# Sequence Changes at a Minibinder Interface with Glutathione Peroxidase

The target is glutathione peroxidase from Bacillariophyta (the diatoms); the sequence shown may be one domain of it.

Target sequence: MIGTAIMLSLTLFGTSFMTATADNGLVDTHEGCSHWAEQGECDNNPGYMRANCQASCAKYDKDVLATAAEMANIHSFYDLKADDIDGNVVDFSNLWGKAVIVVNVASHCGYTESHYRSLVQLHKEVAGTEKVEIMAFPCNQFGAQEPEECPIIKAFAKRKGVEFTMMDKIDVNGATAHPVYKFLKSQAGPPAIGWNFATYFVISPDGHVQSFSGVEPLELKDLVLEMVDQEL

Starting binder, 74 residues: NREEAAKNLSKSQRFRLDSLFVQYLAGRGLSPDDIDGDDPDDLALIEQFVDDQVASGMLMPNLRDDAIEYLRDR

Computed backbone of the complex, before any changes:
């Protein structure tokens, strides 16, 4: 196979006969369409998706626009709040002037061990500044790999050495997405989170949001240290 | 080849496939380092894994062959 093949998908219609989702004359031709759209495939693989998942992609596009409209009243990440893993309110106005790293996590993912280790090490390396916060949100939307209740998730994170902030379990995609993720996605994309640990958001001390997909936490160290060192 | 297969898969698809494949192999007492994509038995494992992802809806059907090639040539 070393020679190289461009795989041409000559699609055999193995379509099981399913009720197509129709919306204003738009149809889905596969039962996976809504799932793929929620994961952002309308943007990432548009050829197949916009041809075969018309209704799901139309809904996805509407949801992206609705999220932007909903978030229009929020001028800064630091105007938001969310519950931590113990149910206590974390008011982000208390984080003003810090760099903040946000990620969605899961206890039963193939990335869990490596990313928790990298996050724990990153925290150790930045904690002395007292100007970098790490906030990890458990999320069960990707492969159902965070099914446990918060007390169990918290105990798991503690066994991994976590001393940064564990947040409440939330949704990050779709209509039930938490306002924090709606805001972050509206500011920096992607419009849909693709998997557990797939996207790290970095919020600068003055509220500018960046996103980094497919990275490990330690890759963010120099960036966040530079952000907080600028005060000198 | 892996580079061309990777171009047809989104970054999100590649990230997800890598995670799921590690777990699939671990359930069989294997790691990715144990897999030789030129070995017929190992290729059959890759193909079964990819077909499972298509059947479950985790992988879009048109990406089947790209996913197999991506995992085979790692």

Structures and outcomes here are computed, not measured: the effect of each sequence change is inferred from how favorably a structure prediction model rates the interface.

## 1. N1→D, S19→Q and L59→F

S19 lies on the binder's helix 2, where its side chain hydrogen-bonds to the backbone of target G110 and packs against target Y111. The variant replaces it with the longer glutamine. Two loop mutations come along: N1→D, at a residue with no steady target contact, and L59→F, at one that only grazes target W36.

Predicted affinity decreases sharply, and the running best remains the starting design. The model no longer places the binder with confidence, so no new contacts can be described. Glutamine may simply be too large for the space beside Y111, though the three mutations are not separated.

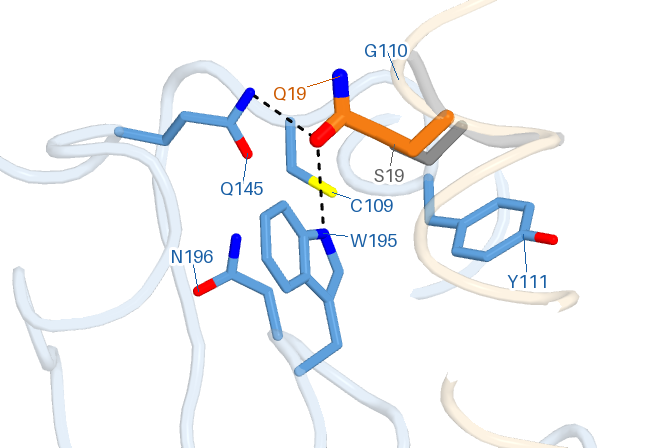
Close-up of S19→Q, with the old side chain in gray, the new one in orange and target residues C109, G110, Y111, Q145, W195 and N196 in blue. Here and below, any dashes link polar atoms that lie close in one sampled model; only those that persist from model to model count as bonds in the text.

## 2. R16→N, D38→E and L63→R

R16, also on helix 2, forms a salt bridge with target E41 and packs against target W195. Asparagine is shorter and uncharged. In the same variant, D38→E changes a loop residue without steady target contact, and L63→R puts a positive charge on helix 4, where leucine makes slight contact with target N45.

The predicted effect is strongly negative, so none of these mutations is kept. The binding pose is uncertain, leaving no reliable new contacts. A likely contributor is the loss of the positive charge facing E41.

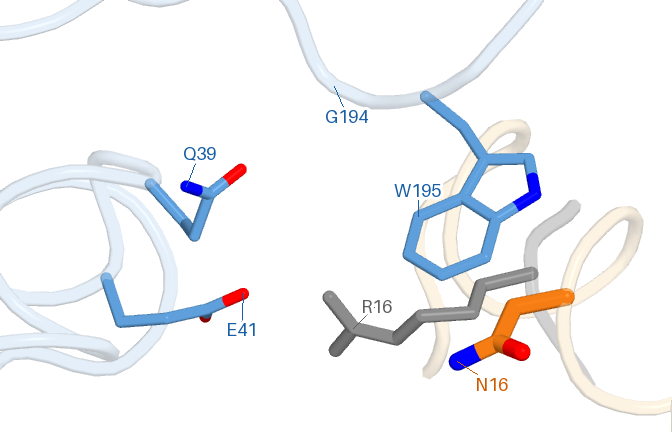
Close-up of R16→N, with target residues Q39, E41, G194 and W195.

## 3. R16→G, D18→V and L20→W

This variant again starts from R16, with its salt bridge to E41 and its packing on W195, but glycine leaves no side chain at all. Nearby on helix 2, D18→V replaces an acidic residue that lightly touches target Y111, and L20→W enlarges a leucine that packs on W195.

Again the predicted affinity falls by a large margin, and the starting design stays the running best. No trustworthy arrangement of the new side chains emerges. Losing both the charge and the bulk of R16 probably hurts, but D18→V and L20→W could share the blame.

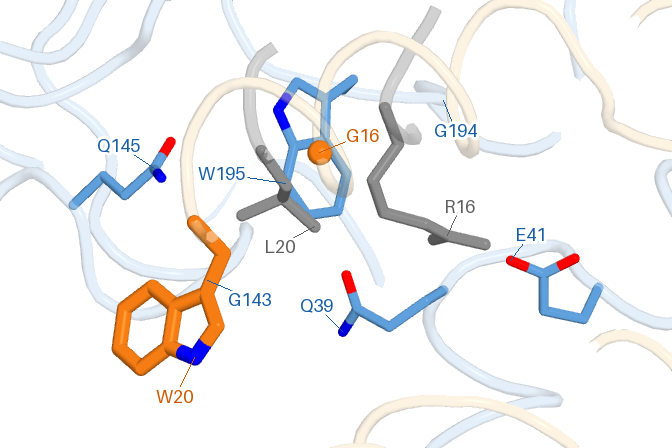
Close-up of R16→G and L20→W, with target residues Q39, E41, G143, Q145, G194 and W195.

## 4. E4→K, R16→M and M60→E

M60 sits in the loop before helix 4 and packs against target residues W36, E41, N45, Y48 and M49. Here it becomes glutamate. R16→M keeps a long side chain but removes the charge that pairs with E41, while E4→K alters a helix 1 residue with no steady target contact.

For this variant, the predicted effect is strongly negative; nothing carries forward. The interface is not confidently modelled. One plausible reason is electrostatic: M60→E brings a negative charge near E41, just as R16→M takes a positive one away.

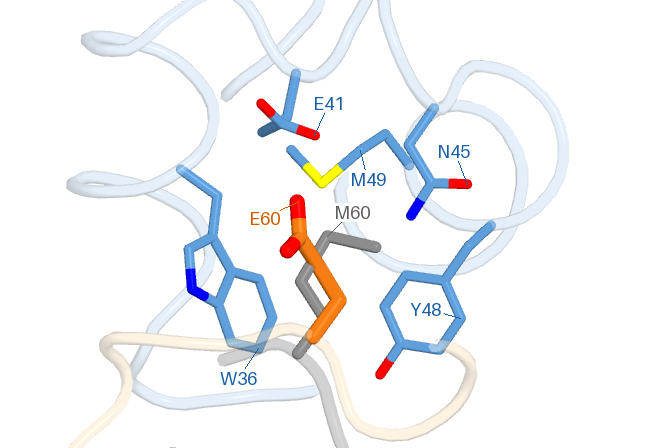
Close-up of M60→E, with target residues W36, E41, N45, Y48 and M49.

## 5. F15→H, R16→K and S19→A

All three mutations fall on helix 2. F15 packs on target Y111, W195, F197, A198 and G214, and its own backbone hydrogen-bonds to Y111. R16→K keeps the positive charge of the residue paired with E41. S19→A gives up the hydrogen bond to the backbone of G110.

Predicted affinity increases, and all three mutations enter the running best. H15 still packs on Y111, W195, F197 and A198, and its side chain now hydrogen-bonds to the backbone of N196 and A198. K16 hydrogen-bonds to target Q39 and stays against W195; A19 still packs on Y111. D18 gains packing on Y111, while Q23 loses its packing on C109 and G110. Histidine's mix of aromatic and polar character may help, but the gain belongs to the set.

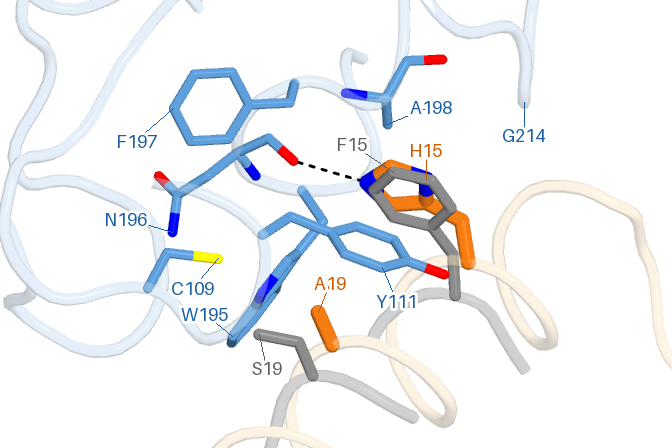
Close-up of F15→H and S19→A, with target residues C109, Y111, W195, N196, F197, A198 and G214.

## 6. S12→D and Q23→N

S12, on helix 2, only brushes target N44 and G194. Q23, farther along the same helix, hydrogen-bonds to the backbone of target H108 and to target Q145. The variant gives position 12 a negative charge and shortens the side chain at position 23 while keeping its amide.

The predicted effect is positive, and both mutations are carried forward. D12 packs on G194. N23 keeps its hydrogen bond to the backbone of H108 and adds one to that of G110, but no longer bonds to Q145. The retained amide plausibly suits this polar stretch of backbone; how much each mutation contributes is unknown.

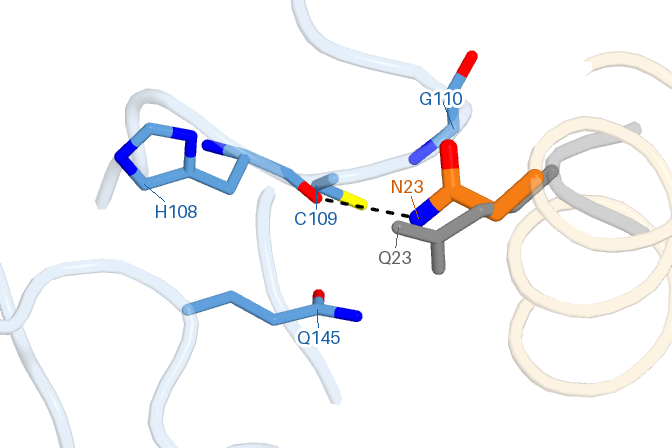
Close-up of Q23→N, with target residues H108, C109, G110 and Q145.

## 7. D12→T, V22→I and M60→P

D12 packs on G194, V22 packs on G110, and M60 covers W36, E41, N45, Y48 and M49. Threonine removes the charge at position 12, isoleucine slightly enlarges the nonpolar side chain at 22, and proline substitutes a compact one at 60.

Predicted affinity increases once more, so T12, I22 and P60 join the running best. T12 stays against G194, and I22 reaches Y111 as well as G110. P60 keeps W36, E41 and Y48 but gives up N45 and M49. The extra nonpolar contact from I22 may contribute, although no variant tests it alone.

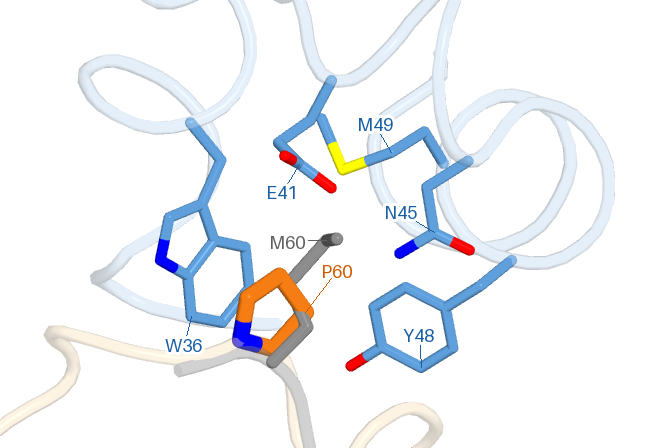
Close-up of M60→P, with target residues W36, E41, N45, Y48 and M49.

## 8. T12→S, H15→E and P60→E

T12 packs on G194. H15 packs on Y111, W195, F197 and A198 and hydrogen-bonds to the backbone of N196 and A198. P60 rests on W36, E41 and Y48. Serine trims position 12 slightly, while glutamate adds a negative charge at both 15 and 60.

The predicted loss of affinity is large, and the running best is unchanged. The model gives no dependable pose for the variant. As with M60→E earlier, a glutamate at position 60 would put like charges near each other at E41, which may be part of the problem.

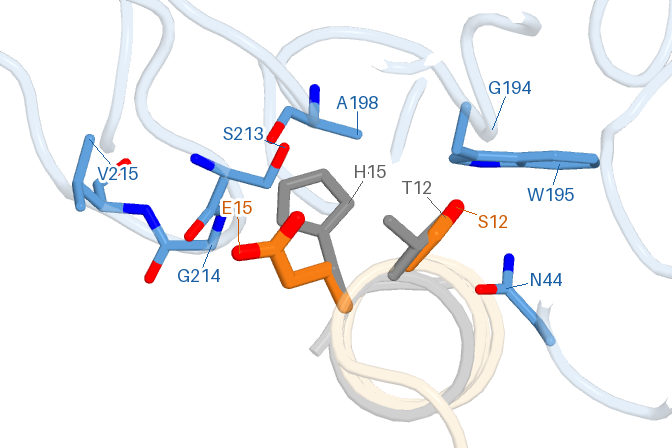
Close-up of H15→E and T12→S, the variant laid onto the earlier design's pose, with target residues N44, G194, W195, A198, S213, G214 and V215.

## 9. K11→R, T12→A and P61→E

K11, on helix 2, makes only marginal contact with target S213, and arginine preserves its charge. T12→A shortens the residue packed on G194. At the start of helix 4, P61 packs on W36 and Y48, and glutamate replaces it.

This set has a strongly negative predicted effect and is dropped. Its binding pose is not resolved with confidence. Swapping a nonpolar residue for a charged one against two aromatic rings, W36 and Y48, is a reasonable suspect, but the trial does not isolate P61→E.

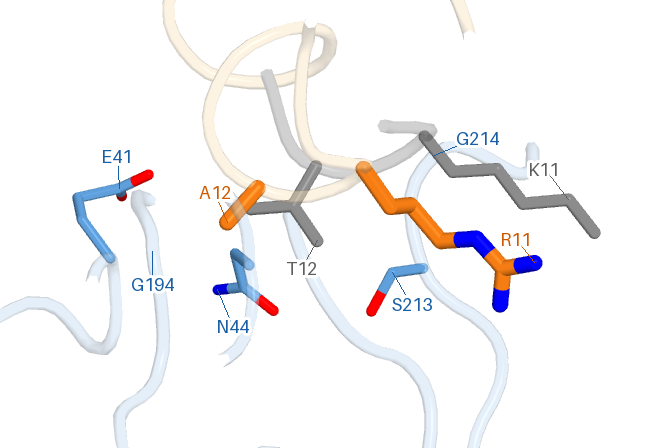
Close-up of T12→A and K11→R, with target residues E41, N44, G194, S213 and G214.

## 10. P60→F and L63→A

P60 packs on W36, E41 and Y48, and L63, on helix 4, packs on N45. The variant places a large aromatic ring at 60 and cuts position 63 down to alanine.

Predicted affinity decreases, plainly though not as drastically as in the preceding variant, and the running best keeps P60 and L63. F60 actually touches more of the target, adding N45 and M49, whereas A63 has no steady contact, presumably because it is too small. Hydrogen bonds also vanish elsewhere: Q13 to E41, H15 to the backbone of A198, and K16 to Q39. The contacts do not explain why these more distant bonds are lost.

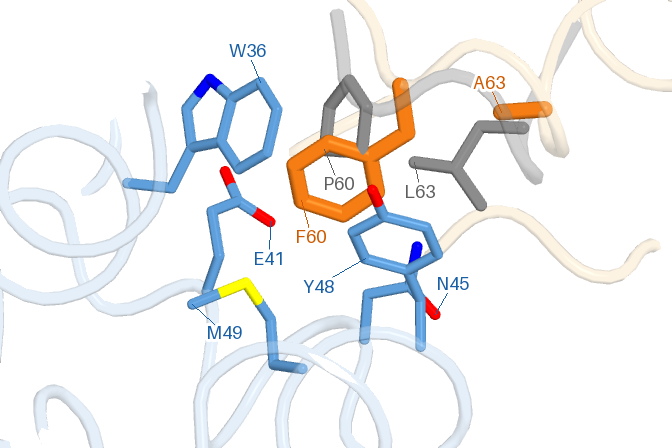
Close-up of P60→F and L63→A, with target residues W36, E41, N45, Y48 and M49.

## 11. Q13→S, D18→S and N62→V

Q13 packs on E41 and hydrogen-bonds to it and to the backbone of N44. D18 packs on Y111 and hydrogen-bonds to it. On helix 4, N62 hydrogen-bonds to N45 and packs on Y48. The variant shortens the first two side chains and makes the third nonpolar.

The predicted effect is strongly negative, and the running best stands. S13 barely reaches E41, N44 and N45. S18 and V62 still pack on Y111 and Y48, respectively, but without their hydrogen bonds; P60 also loses E41, and P61 loses Y48. The likely common cause is the loss of polar groups or of the length to use them.

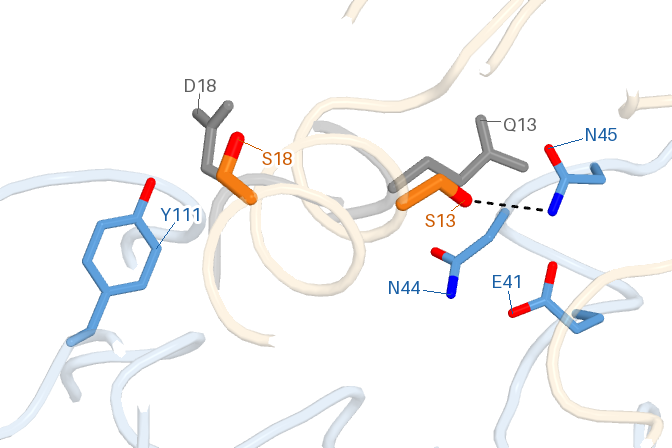
Close-up of Q13→S and D18→S, with target residues E41, N44, N45 and Y111.

## 12. T12→Y, H15→V and L20→V

Position 12 goes from threonine, packed on G194, to a much larger tyrosine. H15, with its packing on Y111, W195, F197 and A198 and its bonds to the backbone of N196 and A198, becomes valine. L20, packed on W195, is trimmed to valine.

Predicted affinity drops sharply, and none of the mutations is retained. Y12 does find new partners, packing on N44, P190 and S213 and hydrogen-bonding to S213. V15 keeps only Y111 and A198, and V20 remains on W195. Valine's side chain cannot hydrogen-bond, which probably accounts for some of the loss.

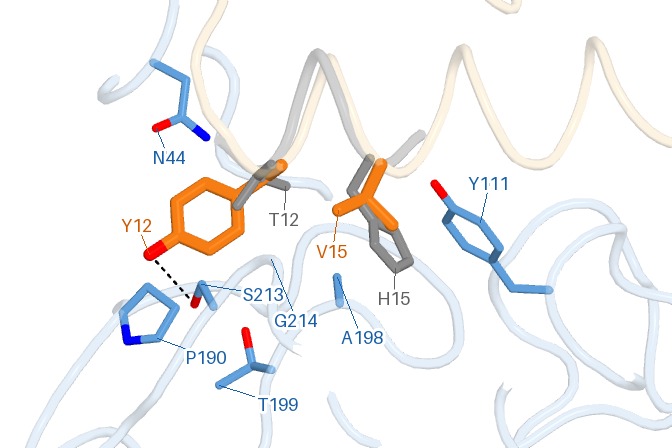
Close-up of H15→V and T12→Y, with target residues N44, Y111, P190, A198, T199, S213 and G214.

## 13. A19→L and N23→K

A19 packs on Y111, and N23 hydrogen-bonds to the backbone of H108 and G110. Leucine is bulkier at the first position; lysine is longer and positively charged at the second.

The variant's predicted effect is negative by a wide margin, so A19 and N23 stay. There is no confident placement from which to read new contacts. Extra bulk beside Y111 is a likely difficulty, in line with S19→Q, but N23→K may matter just as much.

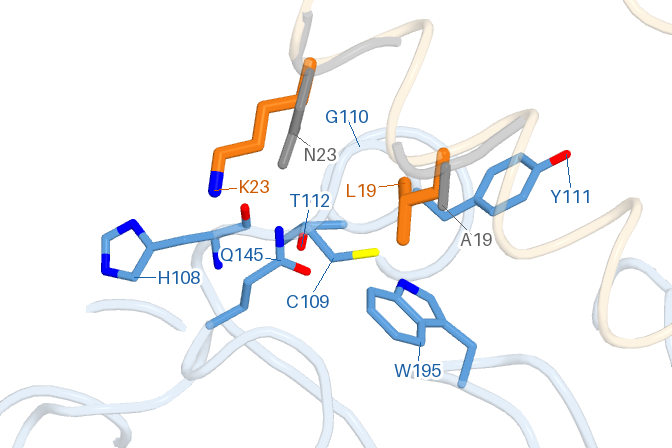
Close-up of A19→L and N23→K, the variant laid onto the earlier design's pose, with target residues H108, C109, G110, Y111, T112, Q145 and W195.

## 14. Q13→R and H15→Y

Q13 packs on E41 and hydrogen-bonds to E41 and the backbone of N44. H15 packs on Y111, W195, F197 and A198 and bonds to the backbone of N196 and A198. Arginine offers a positive charge opposite E41, and tyrosine offers a larger ring that is still polar.

Predicted affinity decreases greatly, leaving the running best as it was. R13 does form a salt bridge with E41, but its bond to N44 is gone. Y15 packs on Y111, H115, G214 and V215 and hydrogen-bonds to the backbone of G214 and V215, while K11 gains packing on G214. The larger tyrosine seems to trade W195, F197 and A198 for a different patch.

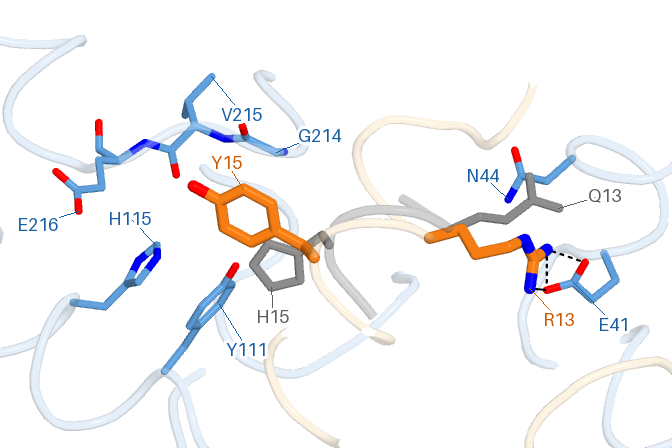
Close-up of H15→Y and Q13→R, with target residues E41, N44, Y111, H115, G214, V215 and E216.

## 15. S10→G, K16→A and L59→N

S10, in the loop before helix 2, packs on N44. K16 hydrogen-bonds to Q39 and packs on W195. L59 makes only faint contact with W36. The variant removes the side chain at 10, shortens 16 to alanine and makes 59 polar.

The predicted effect is strongly negative, and the mutations are discarded. The new interface cannot be modelled confidently. Alanine has neither the length nor the charge of lysine, a probable but unisolated cause.

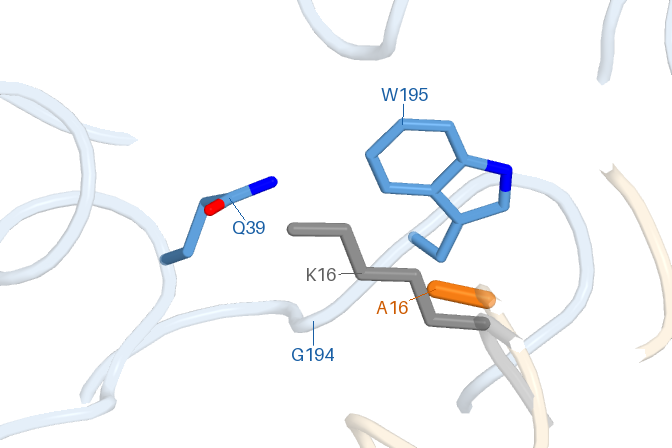
Close-up of K16→A, with target residues Q39, G194 and W195.

## The final design and what this target wants

The overall best is the variant from trial 7, whose predicted affinity is far higher than that of the starting design. It carries T12, H15, K16, A19, I22, N23 and P60.

Final binder: NREEAAKNLSKTQRHKLDALFINYLAGRGLSPDDIDGDDPDDLALIEQFVDDQVASGMLPPNLRDDAIEYLRDR

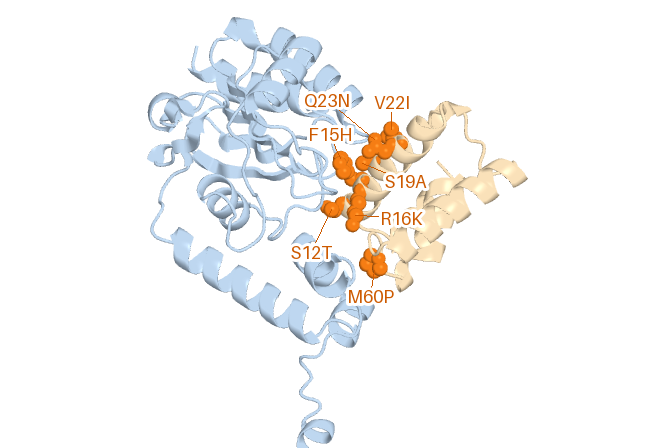
The whole final complex, with the target pale blue, the binder pale orange and the side chains that differ from the start shown as orange spheres.

The predictions favor a binder that lays helix 2 along the target and closes the interface with the loop at 57–60 and the start of helix 4. Most mutations were tested in groups, so these lessons are tendencies.

Position 16 favors a long, positively charged side chain near Q39, E41 and W195: arginine and lysine serve, while every variant with asparagine, glycine, methionine or alanine fares far worse. Position 15 favors histidine, which combines packing with hydrogen bonds to backbone; glutamate, valine and tyrosine all appear in losing sets. Position 19 wants a small residue against Y111, and position 23 a short, neutral amide facing H108 and G110.

Q13, D18 and N62 are best left as polar residues that can reach their partners. At position 60, compact, nonpolar proline is favored; avoid glutamate near E41, and do not assume that a larger ring helps. Keep nonpolar residues at 20, 22, 61 and 63, with doubt about each one's share. Position 12 is less clear: threonine sits in the best design, but its alternatives were never tested alone. More contacts, or even a new salt bridge, do not guarantee a better prediction.